# Side-chain changes in a minibinder against Paracoccus acyl-CoA thioesterase

The target was acyl-CoA thioesterase from Paracoccus: MSQSALPAEVYRYTHHMGFGDCDPAGIAYTGALVNAALRAIDRFLSDVTEGRGWYAMSVRLGVGMPFVHLDVDFASPVRGDADLDFTIEVTRLGRTSMGFRATGWQKGEHCFSLNSVNVFIAQRDGKQPLPDWLRAALEPHLV

The starting minibinder was: SEDDEEVTFPLNPHVRVEATQAVRDSLIDRSVASRRPGRLRISFTVPGDSRPVSGVQRDARGRRVLATAAFDGPNLFLSFIDLDALD

The predicted pose of the binder on its target:
Amino acid sequence: MSQSALPAEVYRYTHHMGFGDCDPAGIAYTGALVNAALRAIDRFLSDVTEGRGWYAMSVRLGVGMPFVHLDVDFASPVRGDADLDFTIEVTRLGRTSMGFRATGWQKGEHCFSLNSVNVFIAQRDGKQPLPDWLRAALEPHLV
Amino acid sequence: SEDDEEVTFPLNPHVRVEATQAVRDSLIDRSVASRRPGRLRISFTVPGDSRPVSGVQRDARGRRVLATAAFDGPNLFLSFIDLDALD
Repeated sequence: MSQSALPAEVYRYTHHMGFGDCDPAGIAYTGALVNAALRAIDRFLSDVTEGRGWYAMSVRLGVGMPFVHLDVDFASPVRGDADLDFTIEVTRLGRTSMGFRATGWQKGEHCFSLNSVNVFIAQRDGKQPLPDWLRAALEPHLV
Repeated sequence: SEDDEEVTFPLNPHVRVEATQAVRDSLIDRSVASRRPGRLRISFTVPGDSRPVSGVQRDARGRRVLATAAFDGPNLFLSFIDLDALD
């Protein structure tokens, strides 16, 4: 029997639904979903860059990855009684820009997706090419 | 469909927010969860500008809606307020 692969090669992050994420009927708020997806992307960044997520980039390295584009497509409701599973993909690697897709699933059902485009900046100097360590960390995840 | 129509809020020359009716409804009243399909799009032409911006537009149902956006690090703050419902 062939092994199931490839979903295991895609970066995964589990968001555990909290009390504040949902209304009294147990359906997640729109803002909570957007924030969970952004946190999943941040965790991905930290994991593949040896701890250099958004905060560490800003505070330790003096660089950043501000957004130039964000879109979210809500396909089905997210409920509070199950984990929200994310997959993260790199959708763009330009000279100064990056793209990410965070897709959320519950119980195997596609619930929503978020796509971002970010540019790399030095806080004092503006837009800069991706440093080698960042490009190298992201390139294996490029789809 | 009227529910699929995105209303654009040009909050300033550098920030644009577009949202379908379902997304606007769920963001106007934070007690209303994301129950219907919808789309949200935000564009920034000046990266790194995190100052709050606001704009007023009428949505497809004629409501005057104040949209506010701010981006602070990994956080997005987005607010839609139905101005005709305030007293």

All structures here were predicted, and every shift in binding came from a computational assessment of those structures rather than from measurement.

## The first helix and the loop after it

The first mutant changed binder Ser34 to Leu. This loop serine only grazed target Ile27, Ala28, Thr30, Leu33 and Pro77. The predicted effect on binding was positive, and the mutant became the working design. Leu34 settled against target Phe74, so the gain probably came from covering an aromatic surface that the short, polar serine could not reach.

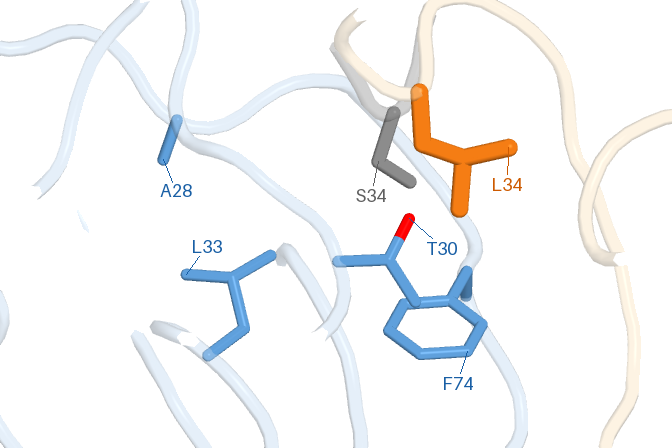
Binder Ser34 to Leu is shown with the old side chain in gray, the new one in orange, and target Ala28, Thr30, Leu33 and Phe74 in blue. In every panel, a dashed line is a polar contact in that particular model; only those that persist from model to model count as bonds in the text.

Next, Ser26 in the binder's first helix, which hydrogen-bonded to target Thr30, was changed to Asn. Predicted affinity stood below that of the working design, so serine stayed. Asn26 still bonded to Thr30 and also reached its backbone, so the contacts did not explain the loss. An extra hydrogen bond need not pay for itself, since polar groups must give up water to form it.

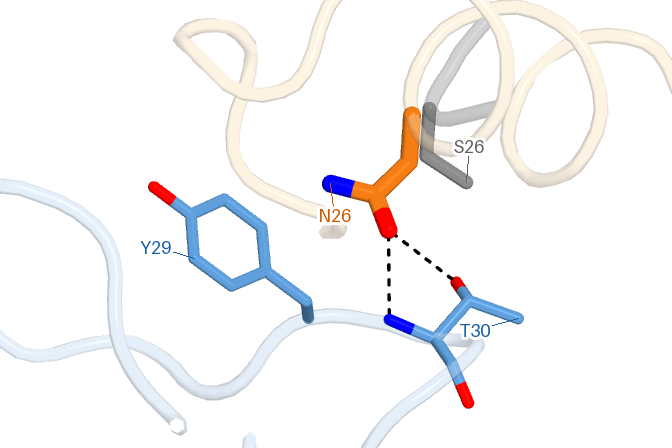
Binder Ser26 to Asn is shown beside target Tyr29 and Thr30.

A triple mutant combined Leu34 to Met and Arg35 to Phe in the binder's loop with Arg41 to Glu in its third strand. Leu34 had rested on target Phe74, Arg35 had leaned on target Ile27, and Arg41 had formed a salt bridge with target Asp71. This variant was predicted to engage the target far less strongly than the working design did, and was dropped. It could not be placed reliably on the target. Charge repulsion between Glu41 and Asp71 was a plausible cause, but the loop changes could have contributed too.

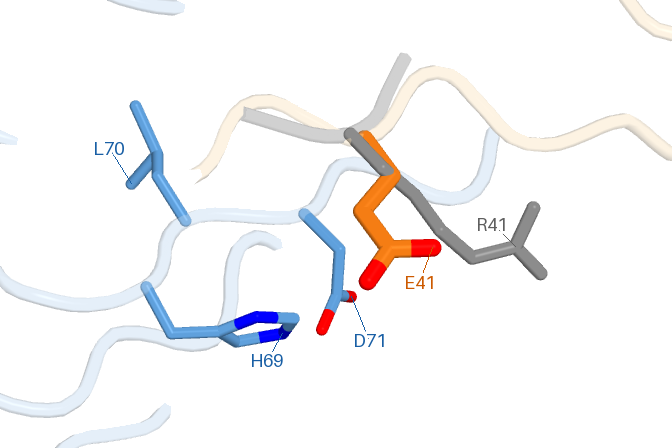
Binder Arg41 to Glu is shown with target His69, Leu70 and Asp71.

## The paired strands and their neighbours

Binder Leu40 was changed to Tyr. This third-strand leucine paired with target Val72 through the backbone and laid its side chain against the same residue. By the prediction, the change probably impaired binding severely, and it was not kept. No dependable bound arrangement emerged. The long, rigid ring may not have fitted the space that leucine occupied.

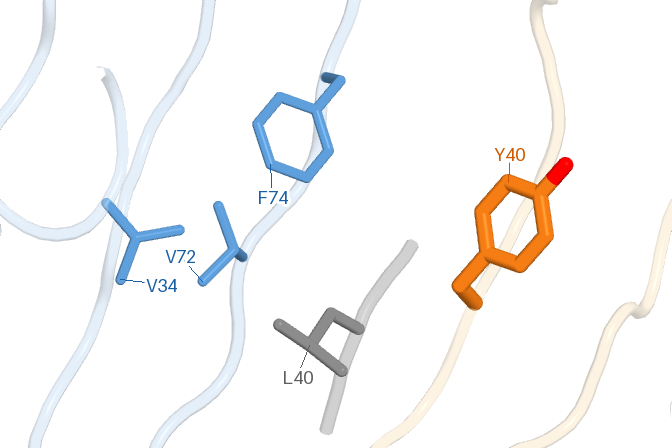
Binder Leu40 to Tyr is overlaid on the working design's pose, near target Val34, Val72 and Phe74.

The same Leu40, with its hold on target Val72, was then changed to Asn. The computed effect on binding was strongly negative, and leucine stayed. Again the binder's position was uncertain. Asparagine is close to leucine in size but polar, so the two mutants together suggested that this site needed both a nonpolar surface and a leucine-like shape.

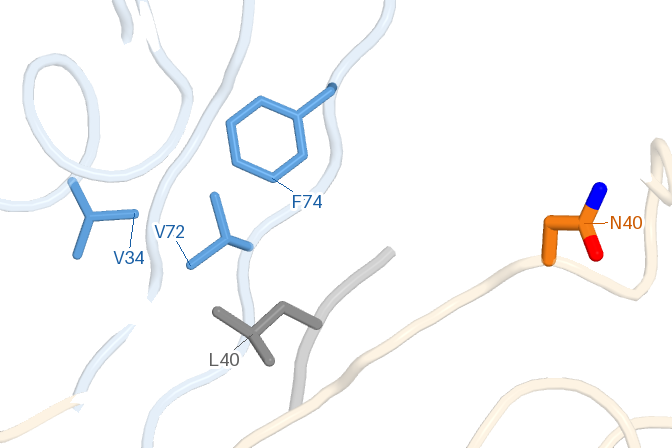
Binder Leu40 to Asn is overlaid on the working design's pose, with target Val34, Val72 and Phe74.

Another mutant carried three binder loop changes: Arg30 to Leu, Leu34 to Trp and Gly73 to Phe. Arg30 had brushed target Tyr29, Leu34 had covered target Phe74, and Gly73 had made glancing contact with target Trp54 and Phe67. Modelled affinity fell far below that of the working design, and none of the changes was retained. There was no trustworthy complex to inspect. Crowding by either new aromatic ring was possible, but no single change could be blamed.

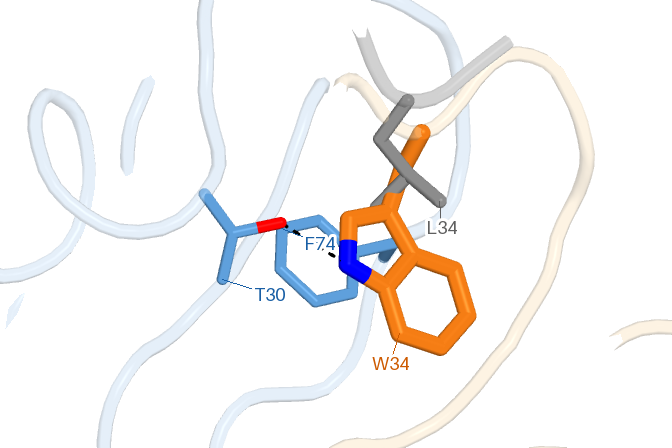
Binder Leu34 to Trp is shown with target Thr30 and Phe74.

Binder Ala33 to Tyr, Gly38 to Phe and Arg41 to Phe were tried together. Ala33 had sat in the loop against target Asp23, Ile27 and Tyr29. In the strand, Gly38 had made a backbone hydrogen bond with target Phe74, and Arg41 had paired with target Asp71. The variant engaged the target much more weakly in the prediction and was set aside. It had no well-defined binding mode, perhaps because bulky rings disturbed the strand pairing, though the changes were not separated.

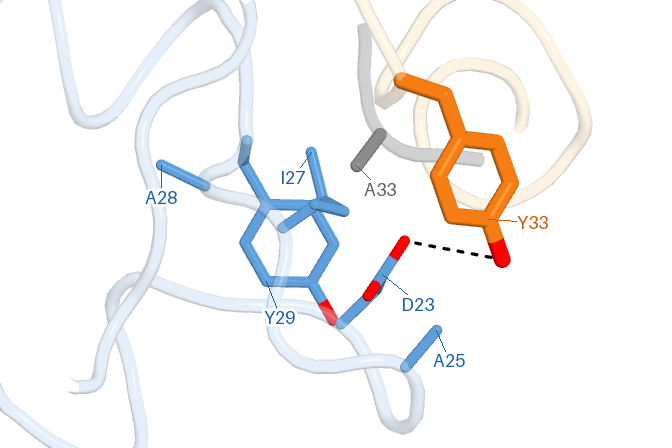
Binder Ala33 to Tyr is shown among target Asp23, Ala25, Ile27, Ala28 and Tyr29.

The next mutant changed three binder strand residues: Arg41 to Tyr, Phe71 to Leu and Asn75 to Leu. Arg41 had bridged to target Asp71, Phe71 had lain across target Phe67 and Leu70, and Asn75 had skimmed target Asn35 and Leu38. The combination probably impaired binding, going by the model, and was not adopted.

Tyr41 leaned on target His69 in place of Asp71, Leu71 reached only Phe67, and Leu75 found no steady partner. Binder Ser43 also lost its hydrogen bond to His69. These losses may have added up, but their individual weights were unknown.

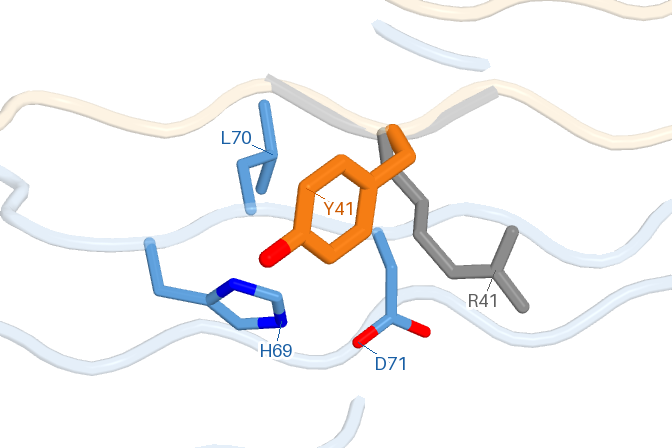
Binder Arg41 to Tyr is shown alongside target His69, Leu70 and Asp71.

Binder Leu34 to Glu and Arg35 to Ala then came with Ile42 to Val. The two loop residues had contacted target Phe74 and Ile27, respectively, while Ile42 in the third strand had met target Leu70 with both backbone and side chain. The predicted effect was sharply negative, leaving the working design as it was. No convincing placement was found. Each change removed nonpolar surface from a hydrophobic contact, so any or all could have been responsible.

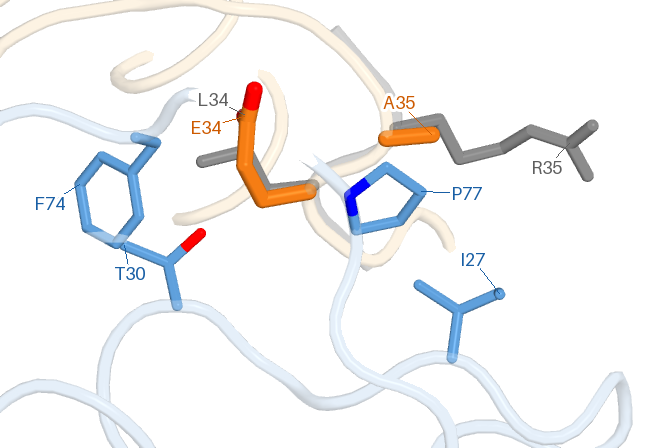
Binder Leu34 to Glu and Arg35 to Ala are shown with target Ile27, Thr30, Phe74 and Pro77.

## The flanking loops and strand ends

Binder Ala33, nestled against target Asp23, Ile27 and Tyr29, was changed to Trp. Computed affinity stood about level with that of the working design, which kept its alanine. Trp33 hydrogen-bonded to Asp23 and lay against target Asp23, Ala25 and Ile27, while binder Arg30 took over the contact with Tyr29. The site apparently had room for a large ring but offered little reward for it.

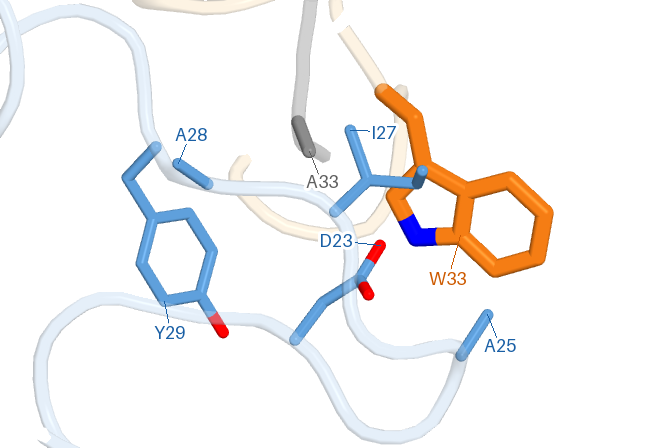
Binder Ala33 to Trp is shown with target Asp23, Ala25, Ile27 and Tyr29.

In the loop after the binder's third strand, Pro47 was changed to Val. The proline had touched target Pro66, Val68 and Val119. The variant was predicted to engage the target about as strongly as the working design did, and was not carried forward. Val47 kept Pro66 and Val119, suggesting that another compact nonpolar residue could serve. Binder Arg41 gained contact with target His69 and lost its salt bridge to target Asp71, so that bridge did not look indispensable.

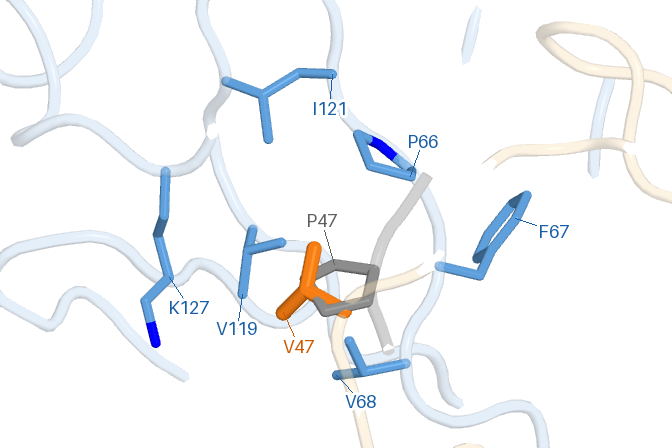
Binder Pro47 to Val is shown near target Pro66, Val68, Val119 and Ile121.

Pro47 to Val was then combined with binder Asp49 to Phe and Phe71 to Leu. Pro47 had the contacts just described, Asp49 in the same loop had no lasting ones, and Phe71 had spanned target Phe67 and Leu70. These changes probably made no difference to modelled binding, and none was kept.

Val47 again held Pro66 and Val119, Phe49 found no regular partner, and Leu71 retained only Phe67. Binder Ser31 met target Tyr29, binder Leu34 gained a backbone bond to target Ala28, and binder Ser43 lost its bond to target His69. Since Leu71 and that lost bond were tolerated here, the earlier drop may have owed more to Arg41 to Tyr or Asn75 to Leu, unless the new contacts masked a cost.

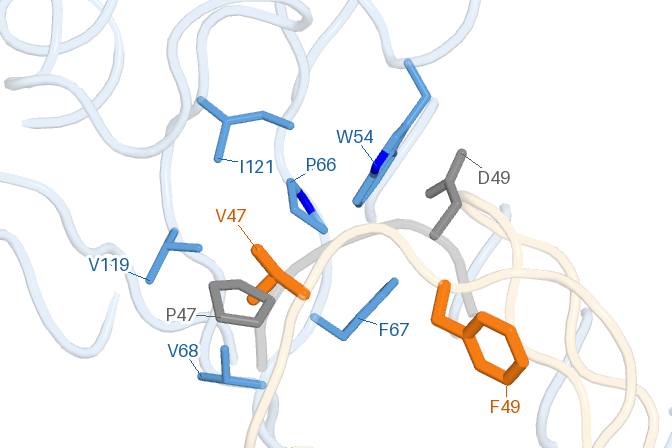
Binder Pro47 to Val and Asp49 to Phe are shown with target Trp54, Pro66, Phe67, Val68 and Val119.

A further mutant joined binder Phe44 to Ser, Gly48 to Leu and Asn75 to Arg. Phe44, in the third strand, had pressed against target Phe67 and Val68 and bonded to the Val68 backbone. Gly48 in the following loop had only brushed target Pro66, as Asn75 had target Asn35 and Leu38. The predicted effect on binding was large and positive, and all three changes joined Leu34 in the working design.

Ser44 gave up the aromatic contacts but kept the backbone bond, and Leu48 formed a new backbone hydrogen bond with target Phe67. Arg75 remained at the fringe. Binder Leu34 gained a backbone bond to target Ala28, and binder Arg41 shifted its packing from target Asp71 to His69 while keeping the salt bridge. Binder Ser43 and Pro47 let go of target His69 and Val68, respectively. Removing the ring and replacing a flexible glycine may have let the backbone pairing extend, but neither change was tested alone.

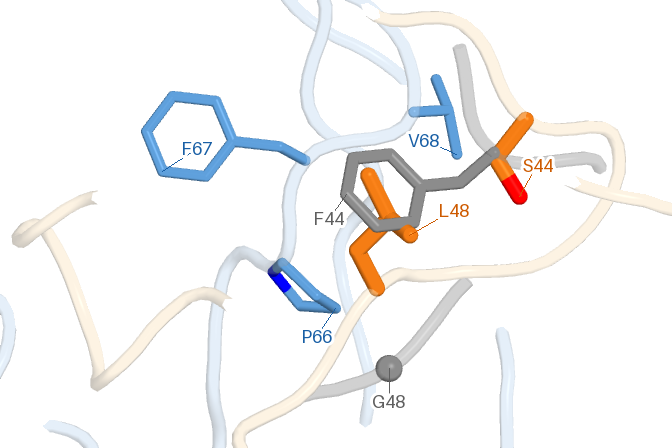
Binder Phe44 to Ser and Gly48 to Leu are shown beside target Pro66, Phe67 and Val68.

Binder Arg30, a loop residue in faint contact with target Tyr29, was changed to Pro. Expected affinity stayed roughly level with that of the working design, so arginine remained. Pro30 was just as marginal to Tyr29, which suggested that this side chain contributed little to the interface.

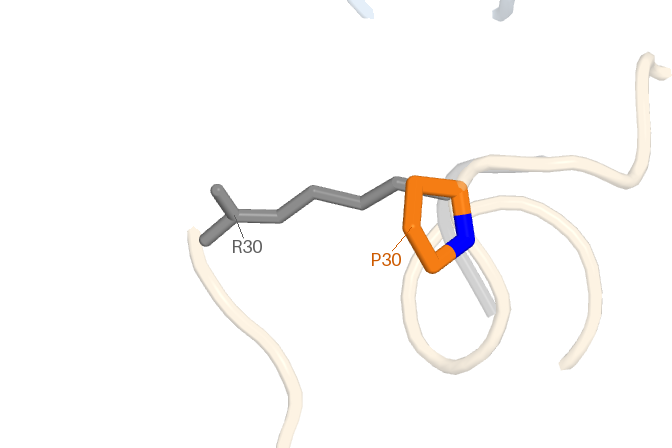
Binder Arg30 to Pro is shown with no target residue close enough to draw.

Binder Pro37, just before the third strand and lightly touching target Phe74 and Ala75, was changed to Leu. In the model, this variant engaged the target far less strongly than the working design did, and it was discarded. Leu37 made firmer contact with Ala75, and binder Ser26 gained a bond to the backbone of target Thr30, so the contacts did not account for the drop. Proline may have held the loop in a shape suited to strand pairing.

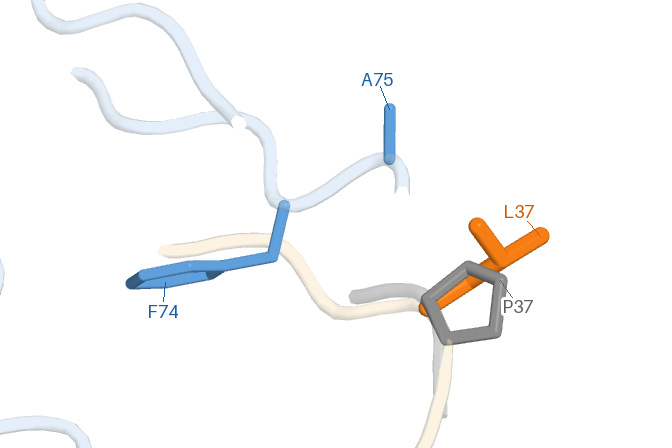
Binder Pro37 to Leu is shown next to target Phe74 and Ala75.

Binder Gly73, in the loop skirting target Trp54 and Phe67, was changed to Leu. This probably did substantial harm to predicted binding, and glycine was retained. Leu73 did rest against Trp54, so the cost may have lain in the backbone. Tight turns often need angles that glycine adopts easily and other residues do not.

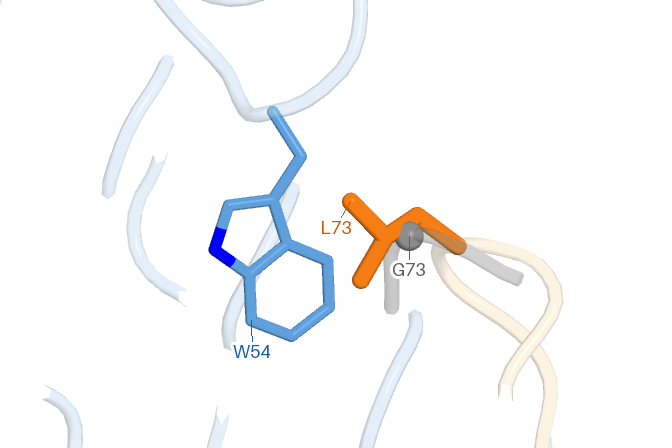
Binder Gly73 to Leu is shown with target Trp54.

Binder Pro47 to Tyr, Gly73 to Val and Pro74 to Met were made together. Among these loop residues, Pro47 had contacted target Pro66 and Val119, Gly73 had grazed target Trp54 and Phe67, and Pro74 had sat against target Asp42 and Trp54. The computed effect was heavily negative, and the mutant was dropped. Tyr47 kept Pro66 and traded Val119 for target Ile121, while neither Val73 nor Met74 held on to the target. A distorted turn would fit the other mutants that replaced Gly73, although Tyr47 could have shared the blame.

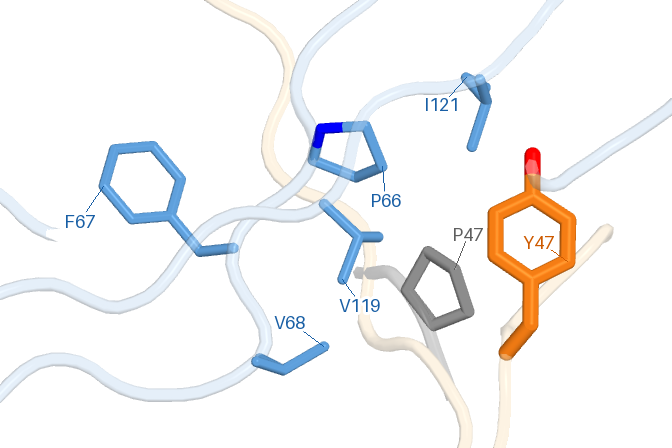
Binder Pro47 to Tyr is shown among target Pro66, Phe67, Val68, Val119 and Ile121.

Binder Gly38, whose backbone paired with target Phe74 at the start of the third strand, was changed to Ile. Predicted affinity stood far below that of the working design, so glycine stayed. As in the mutant containing Phe38, no reliable complex emerged. A bulky side chain here probably crowded the interface or strained the entry into the strand.

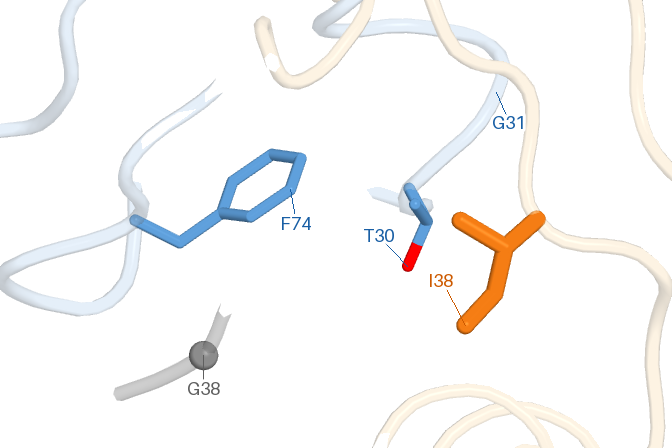
Binder Gly38 to Ile is overlaid on the working design's pose, near target Thr30, Gly31 and Phe74.

Binder Arg75, in the sixth strand and just reaching target Asn35 and Leu38, was changed to Thr. The variant was expected to engage the target about as strongly as the working design did, and arginine was left in place. Thr75 only brushed Asn35. Arginine itself thus seemed unnecessary for the earlier large gain, which pointed toward the changes at binder positions 44 and 48.

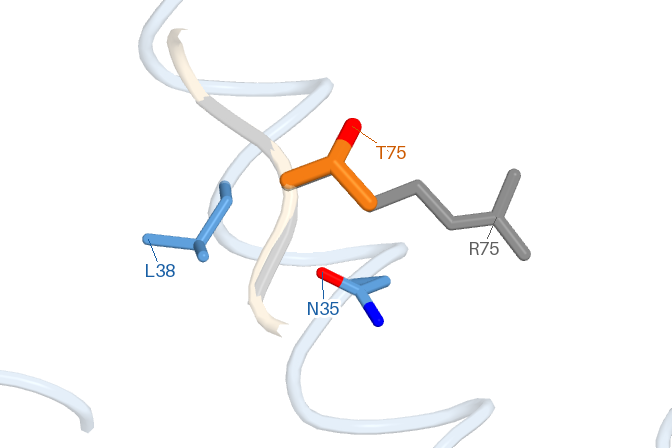
Binder Arg75 to Thr is shown with target Asn35 and Leu38.

## The interface as a whole

The best design overall carried Ser34 to Leu, Phe44 to Ser, Gly48 to Leu and Asn75 to Arg, and was predicted to bind far better than the starting binder.

Its sequence was: SEDDEEVTFPLNPHVRVEATQAVRDSLIDRSVALRRPGRLRISSTVPLDSRPVSGVQRDARGRRVLATAAFDGPRLFLSFIDLDALD

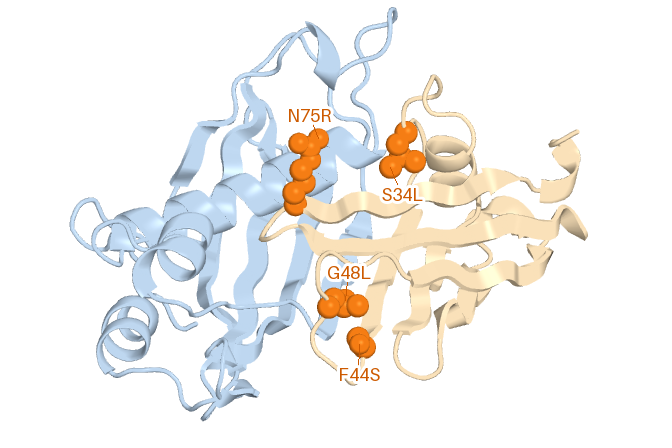
The whole final complex is shown with the target in pale blue, the binder in pale orange, and the side chains that differ from the start as orange spheres.

The predictions favored a binder that paired its backbone along the target from Phe67 to Phe74, here through binder positions 38, 40, 42, 44 and 48. They preferred glycine at 38 and leucine at 40, with Ile42 lying against target Leu70. A small serine at 44 and leucine at 48 were favored as part of a combination. Around the strand, binder Leu34 covered target Phe74 better than serine did, binder Ser26 suited target Thr30 better than asparagine, and binder Arg35 and Arg41 complemented target Asp23 and Asp71. Compact nonpolar residues served at binder position 47, and binder Pro74 supplied the contact with target Trp54.

The predictions argued against bulk at binder position 38, an aromatic or polar residue at 40, and replacing binder Pro37 or Gly73, which appeared to matter despite scarcely contacting the target. Binder positions 30, 33 and 75 tolerated the single changes tried without benefiting from them. Overall, the modelled interface favored preserving the strand pairing and the turns around it over simply adding larger hydrophobic side chains.